# A nanobody against a bacterial DUF5675 domain-containing protein

The target, a DUF5675 domain-containing protein: MDYRLLRINSQLDYSMGAMFTVTTNVHDPGPVIQVRHLCYTLEDEFREVKVRKETRISSGTYELKLRTEGLLNSRYQLRFNDIHEGMIWLQNVPNFKWIYLHCGNDDDDTDGCILVGSYLRLNKVLNSRTTYRAIYPGIVENIKSGPTYLEIVDYDTPPTPVT

The starting nanobody, numbered sequentially rather than by an antibody scheme: QVQLVESGGGLVQAGGSLRLSCAASESPIIGYVVGWFRQAPGPEREFVATIIIILGLTYYRNSVKGRFTISRDNAKNTVYLQMNNMKPEDTAVYYCAAARLTPYITRESYVYWGQGTQVTVSS

In silico complex, binder last:
């Protein structure tokens, strides 16, 4: 199963989106299409040139894997000890190393990460911890079952920063 | 109410190519799933290809995979069907159709239809 992140609203200092799964059957009498909303997302803003801690990742298709090393993994092992099996880690992100799907309200110092929540407010996603707990087991099961991808699609119109 | 107008039909030799356009008006297509269906003499309309506009996701009838490509241009509010390596069995009236994007979409969800454009592939 593959995931889609649609970026829908961009401001000078953040980007908001929504994450979905889509399943389809095009056999006769088809088509049958099912679209399931999983969560809302928050990212850093768009910039043409990366600025550390202030830049969202490029749109594109990224494989998801589990990473079981590092300080954030250890923090999540403690916080979510009943479900945690590693950080959901985006592969081969240009100009970034450690890009994760994770909780939005935490003070993390990794730039470009994707924060999840069930409610949008101005520059925040809310209910982030509960939302993360709800979506995490399904994503991990898919990763363990085979190659799993997140496609990020730009529908927003980012404001142009003044140089 | 989205309104759809097809164009680009015509006569083409087998192995040739043709590009159909589906121009939408009265509503932006971003909120729709748009597809192409075709009807030859006799049978009911046959699904050809569809695209979820906002996501850019495309799906094809097996018999046209690798030969046909559905695409969109949101700025022009238009959907295209590029048809390559055409065969006589592709001869039909081609219809553009749209469904509102909802969590569950079936063939019956496509309720907005163009008037159709004839495509004829000669041997």
């Amino acid at each position: 199963m593959d995931y889609r992140l649609l970026r829908i609203n961009s401001q000078l200092d953040y980007s908001m989106g929504a994450m979905f799964t889509v399943t389809t059957n095009v056999h006769d009498p088809g088509p049958v299409i099912q679209v399931r909303h999983l969560c809302y997302t928050l990212e850093d803003e768009f910039r043409e040139v990366k600025v550390r801690k202030e830049t969202r990742i490029s749109s594109g298709t990224y494989e998801l894997k589990l990473r079981t090393e590092g300080l954030l993994n250890s923090r999540y092992q403690l916080r979510f000890n009943d479900i945690h099996e590693g950080m959901i880690w985006l592969q081969n992100v240009p100009n970034f190393k450690w890009i994760y799907l994770h909780c939005g309200n935490d003070d993390d110092d990794t730039d470009g990460c994707i924060l999840v929540g069930s409610y949008l407010r101005l520059n925040k996603v809310l209910n982030s911890r509960t939302t993360y707990r709800a979506i995490y087991p399904g994503i991990v099961e898919n990763i363990k079952s085979g190659p799993t991808y997140l496609e990020i699609v730009d529908y927003d119109t980012p404001p142009t920063p003044v140089t | 109410q989205v309104q759809l107008v097809e164009s680009g039909g015509g006569l083409v030799q087998a192995g040739g190519s043709l590009r159909l356009s589906c121009a939408a008006s009265e509503s932006p297509i971003i909120g729709y799933v748009v597809g192409w269906f075709r009807q030859a003499p006799g049978p009911e309309r046959e699904f050809v290809a569809t695209i979820i506009i906002i996501l850019g996701l495309t799906y094809y009838r097996n018999s046209v995979k690798g030969r046909f490509t559905i695409s969109r241009d949101n700025a022009k509010n238009t959907v295209y069907l590029q048809m390559n390596n055409m065969k006589p069995e592709d001869t039909a009236v081609y219809y553009c159709a749209a469904a509102r994007l909802t969590p569950y979409i079936t063939r019956e969800s496509y309720v907005y239809w163009g008037q159709g454009t004839q495509v004829t592939v000669s041997s």

All structures and effects here come from comparing computer-predicted interfaces, and none is measured.

## CDR3 and the target's strand

Problem: What happens when the binder's CDR3 takes two mutations, T to M at position 102 and R to E at position 107?

Solution: The pair is predicted to weaken binding, so the starting design remains the parent sequence. Residue 102 only grazes target V35 either way. E107 rests against target P31 without arginine's backbone hydrogen bond, while binder F47 leaves target V26 and binder R61 loses its salt bridge to target D28. Neither mutation can be blamed alone.

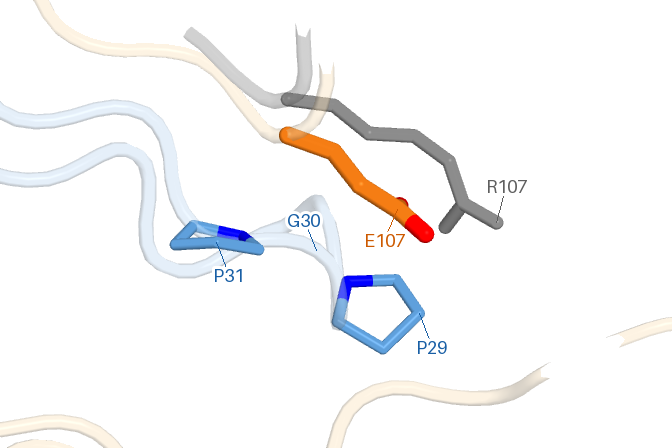
R to E at position 107 near target P29, G30 and P31, with the old side chain gray, the new orange and the target blue. These views use one predicted model apiece and draw its polar contacts as dashes; a bond that most other predictions lack is treated as absent in the text.

Problem: Does I to L at position 105, in CDR3, matter?

Solution: Predicted binding is about the same, and isoleucine stays. The backbone hydrogen bond to target I33 survives, and added packing against target I33 and P29 brings no clear benefit.

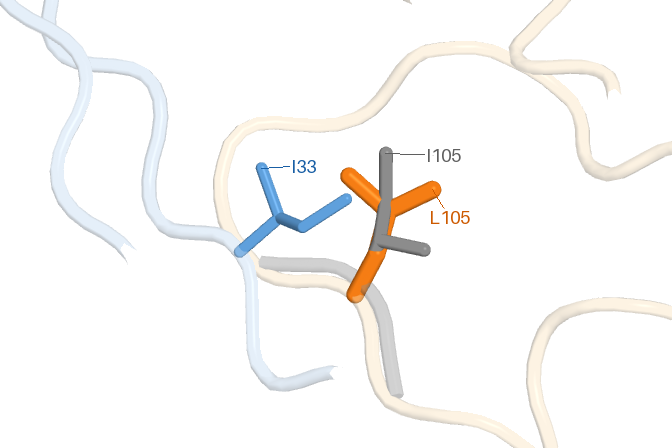
I to L at position 105, beside target I33.

Problem: What about P to T at position 103, in the same loop?

Solution: This step also leaves predicted binding level and is not kept. Both residues hydrogen-bond to target V35 through the backbone, which does not require proline's ring.

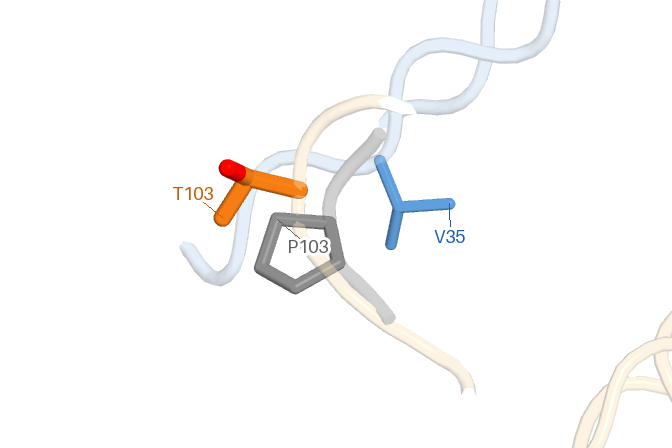
P to T at position 103, beside target V35.

## CDR2 and CDR3 across the strands and loop

Problem: How does the binder respond to L to N at position 57, in CDR2?

Solution: The mutation is predicted to strengthen binding and enters the parent sequence. Asparagine keeps leucine's packing against target R4 and V22 and adds a hydrogen bond to R4. An amide probably suits this partly charged surface better than a hydrocarbon.

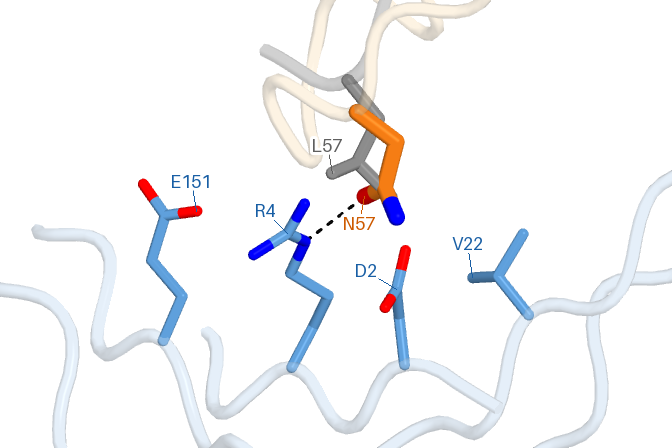
L to N at position 57, among target D2, R4, V22 and E151.

Problem: What follows from Y to R at position 104, in CDR3?

Solution: Modelled binding hardly moves, and tyrosine stays. Its ring lies against target V32 and Q34, whereas arginine only brushes V32, I33 and Q34, suggesting that this packing contributes little.

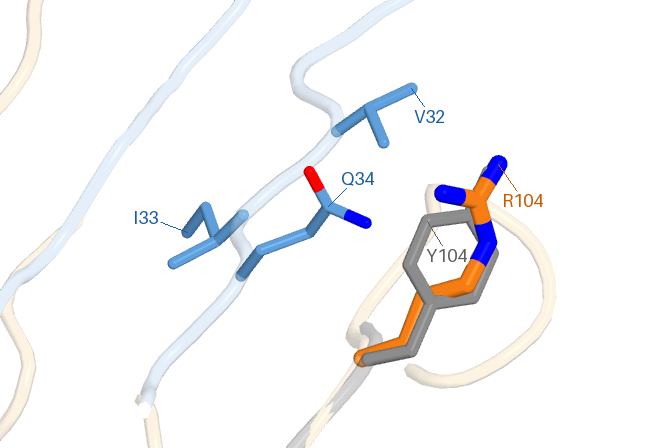
Y to R at position 104, near target V32, I33 and Q34.

Problem: And P to L at position 103, next door?

Solution: Leucine is predicted to weaken binding and is dropped. The backbone bond to target V35 persists and binder Y59 gains contact with target I33, so the contacts do not explain the loss. Since threonine is tolerated, leucine's bulk may be responsible.

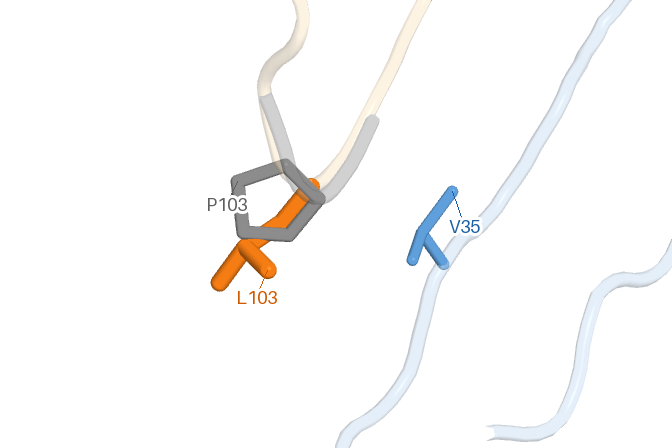
P to L at position 103, beside target V35.

Problem: What comes of combining G to N at position 56, in CDR2, with R to Y at position 107, in CDR3?

Solution: Together they are predicted to strengthen binding, and both join the parent sequence. N56 just reaches target E151, where glycine has no stable contact. Y107 trades the backbone bond to target P31 for packing against P29 and G30, and framework F47 gains backbone hydrogen bonds to target D28 and P29. An aromatic ring plausibly suits this proline-rich loop, but the credit belongs to the pair.

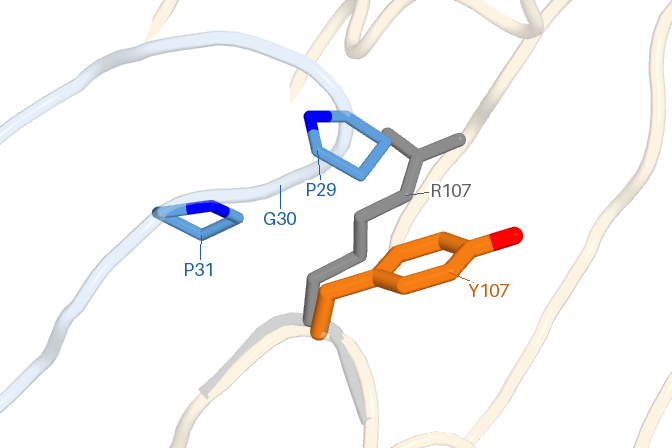
R to Y at position 107, by target P29, G30 and P31.

Problem: How do I to P at position 54 (CDR2) and I to T at position 105 (CDR3) fare together?

Solution: Binding is predicted to weaken, so neither is kept. P54 still meets target L6 and Y155. T105 keeps the backbone bond to target I33 but loses the packing, and contacts shift elsewhere. Either reduced hydrophobic contact or proline's backbone constraint could be the cause.

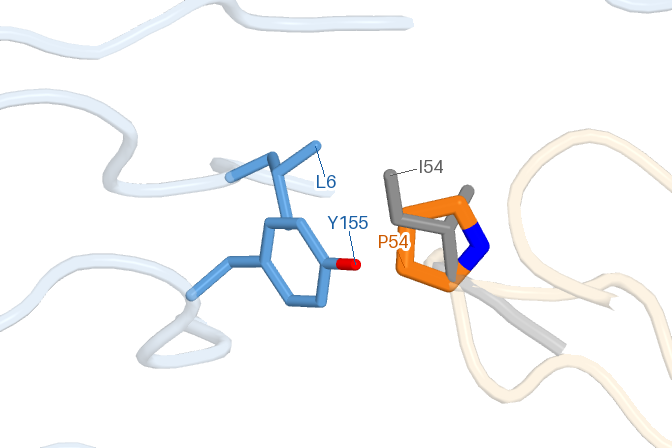
I to P at position 54, near target L6 and Y155.

Problem: Does I to V at position 53, in CDR2, change anything?

Solution: Predicted binding holds steady, and the parent sequence stands. Neither residue has a lasting target contact, and binder F47 loses its backbone bond to target P29 at no evident cost.

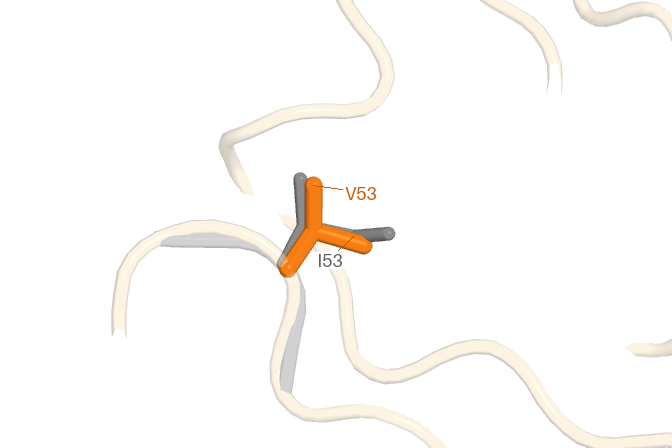
I to V at position 53, with no target residue close enough to draw.

Problem: What does Y to R at position 104 do in the current parent sequence?

Solution: Again there is no clear predicted effect, and tyrosine remains. Packing against target V32 and Q34 fades to a light touch, and binder Y110 parts from target P31.

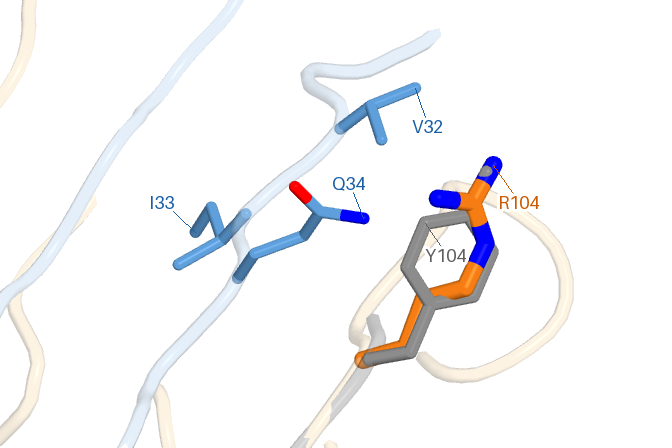
Y to R at position 104, alongside target V32, I33 and Q34.

## Around target V32 and I33

Problem: What is the effect of V to I at position 33, in the binder's CDR1?

Solution: It is predicted to weaken binding, so valine stays. The larger side chain presses on target I33, which valine only skims, while binder Y110 loses target P31. That same loss is harmless in the previous step, so crowding may be the better explanation.

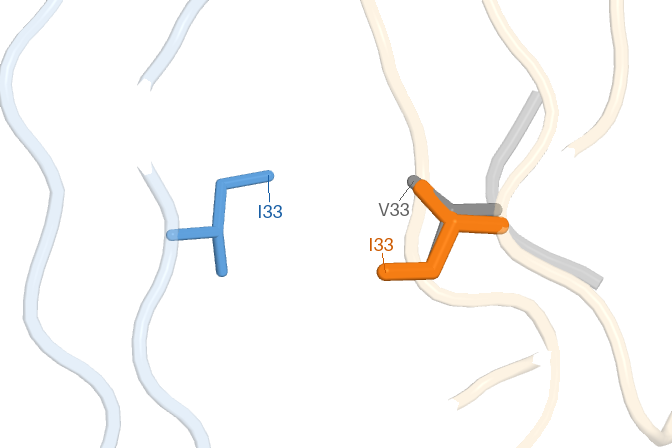
V to I at binder position 33, facing the target's I33.

Problem: Suppose I to F at position 52, in CDR2, accompanies I to L at position 105. What then?

Solution: This step is predicted to weaken binding greatly and is discarded. I52 lightly touches target V22, I33 and V35, whereas F52 packs against the latter two. L105 keeps its contacts with target I33, but those of binder F47, Y59 and Y110 change. Because L105 alone is neutral in an earlier parent sequence, the bulky ring is the likelier cause.

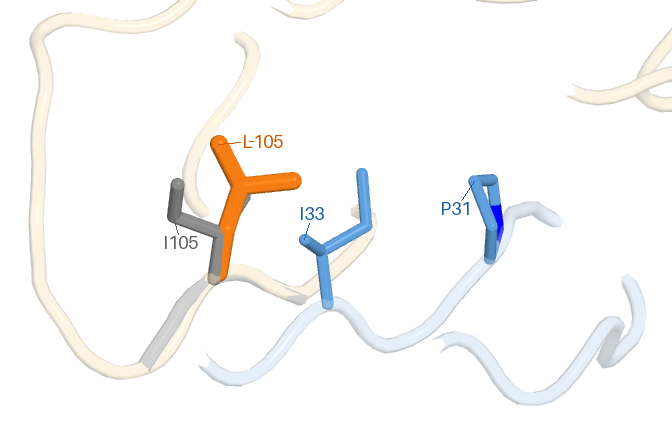
I to L at position 105, near target P31 and I33.

Problem: Where does T to V at position 106, in CDR3, lead?

Solution: Valine is predicted to strengthen binding and is carried forward. Threonine only grazes target P31 and V32, while valine settles against V32, probably because a methyl suits that nonpolar neighbour better than a hydroxyl. Binder T50 and Y59 gain packing with target P31, binder N57 moves its hydrogen bond from target R4 to D2, and binder F47 gives up contacts with target V26 and D28.

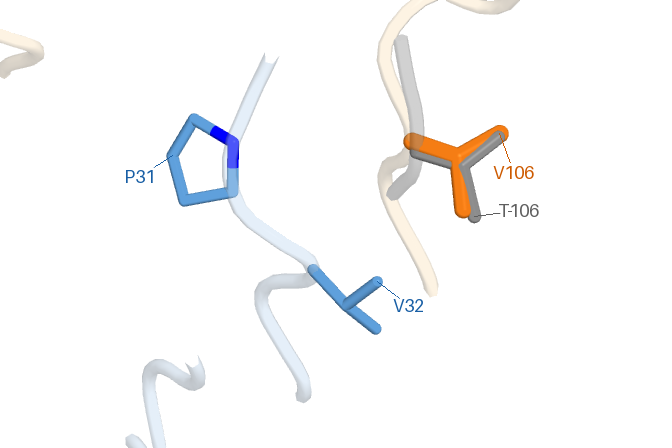
T to V at position 106, beside target P31 and V32.

Problem: How about Y to W at position 104?

Solution: Computed binding is essentially unchanged, and tryptophan is not adopted. It covers the same target residues, V32 and Q34, while binder T50 loses touch with target P31.

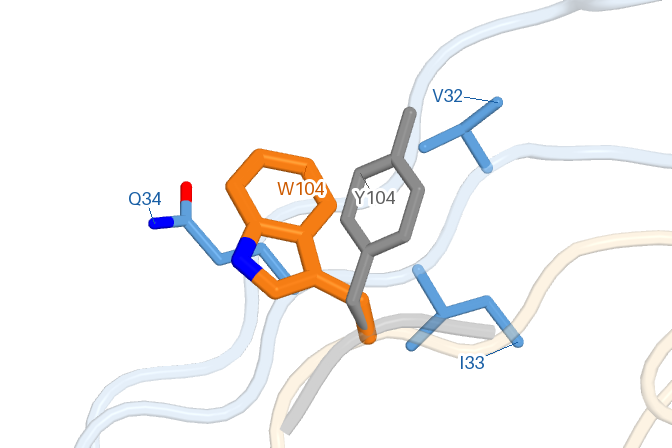
Y to W at position 104, near target V32, I33 and Q34.

## CDR2 and the target's loop

Problem: What results from L to N at position 55, in CDR2?

Solution: Binding is predicted to weaken sharply, and leucine stays. L55 nestles against target R4, L6 and F20, with a backbone hydrogen bond to R4. The variant cannot be placed reliably, so its contacts are unknown, but an amide probably suits this largely hydrophobic patch poorly.

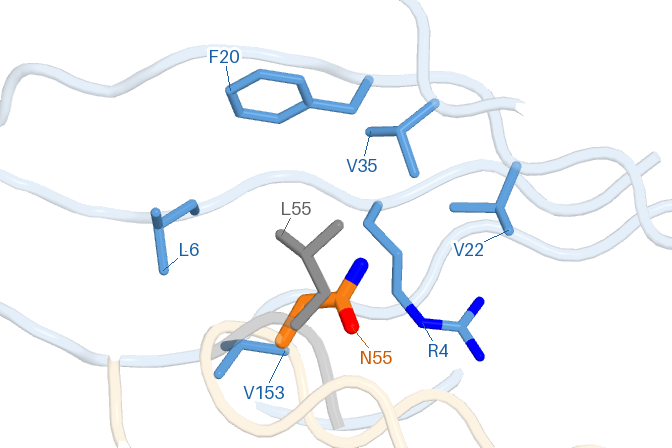
L to N at position 55, overlaid on the parent's pose near target R4, L6 and F20.

Problem: What do T to D at position 58 (CDR2) and Y to F at position 107 (CDR3) do together?

Solution: They leave predicted binding much as it is, and neither is retained. Residue 58 has no steady contact either way. F107 lies against target P29 and G30 as tyrosine does, suggesting that the hydroxyl is dispensable.

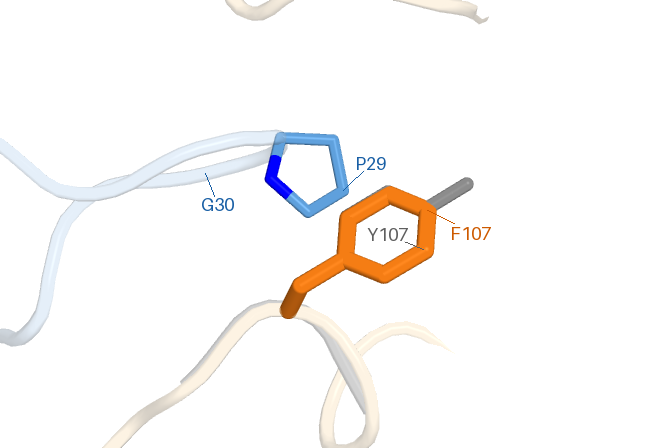
Y to F at position 107, by target P29 and G30.

## The whole interface

The best design overall: QVQLVESGGGLVQAGGSLRLSCAASESPIIGYVVGWFRQAPGPEREFVATIIIILNNTYYRNSVKGRFTISRDNAKNTVYLQMNNMKPEDTAVYYCAAARLTPYIVYESYVYWGQGTQVTVSS

It carries N56, N57, V106 and Y107 as its changes and is predicted to bind far more strongly than the start, with a confidently modelled interface.

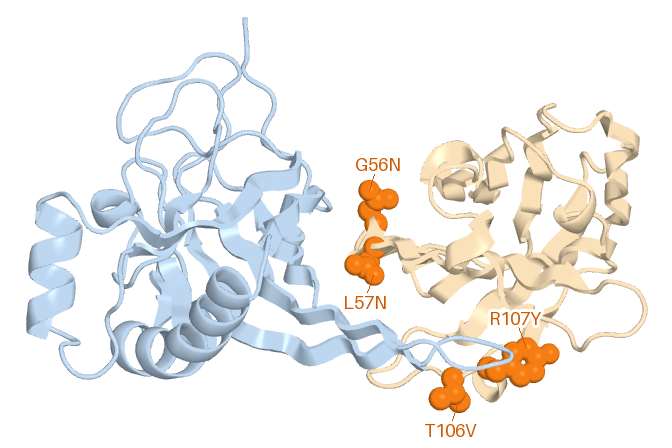
The final complex, with the target pale blue, the binder pale orange and the changed side chains as orange spheres.

What does this target want? The predictions favor a CDR3 whose backbone pairs with target V35 and I33 through binder positions 103 and 105. They favor proline or threonine at 103, isoleucine or leucine at 105 and valine at 106, while 104 accepts tyrosine, tryptophan or arginine. An aromatic ring at 107, against target P29 and G30, is favored in company with binder N56, which ends up hydrogen-bonded to target E151. Framework F47 shares that target loop.

In CDR2, the predictions favor hydrophobic leucine at 55, against target L6 and F20, but polar asparagine at 57, near target D2 and R4. They argue against asparagine at 55 and against extra bulk at binder positions 33, 103 and probably 52. Binder M102 with E107, and P54 with T105, are disfavored as pairs.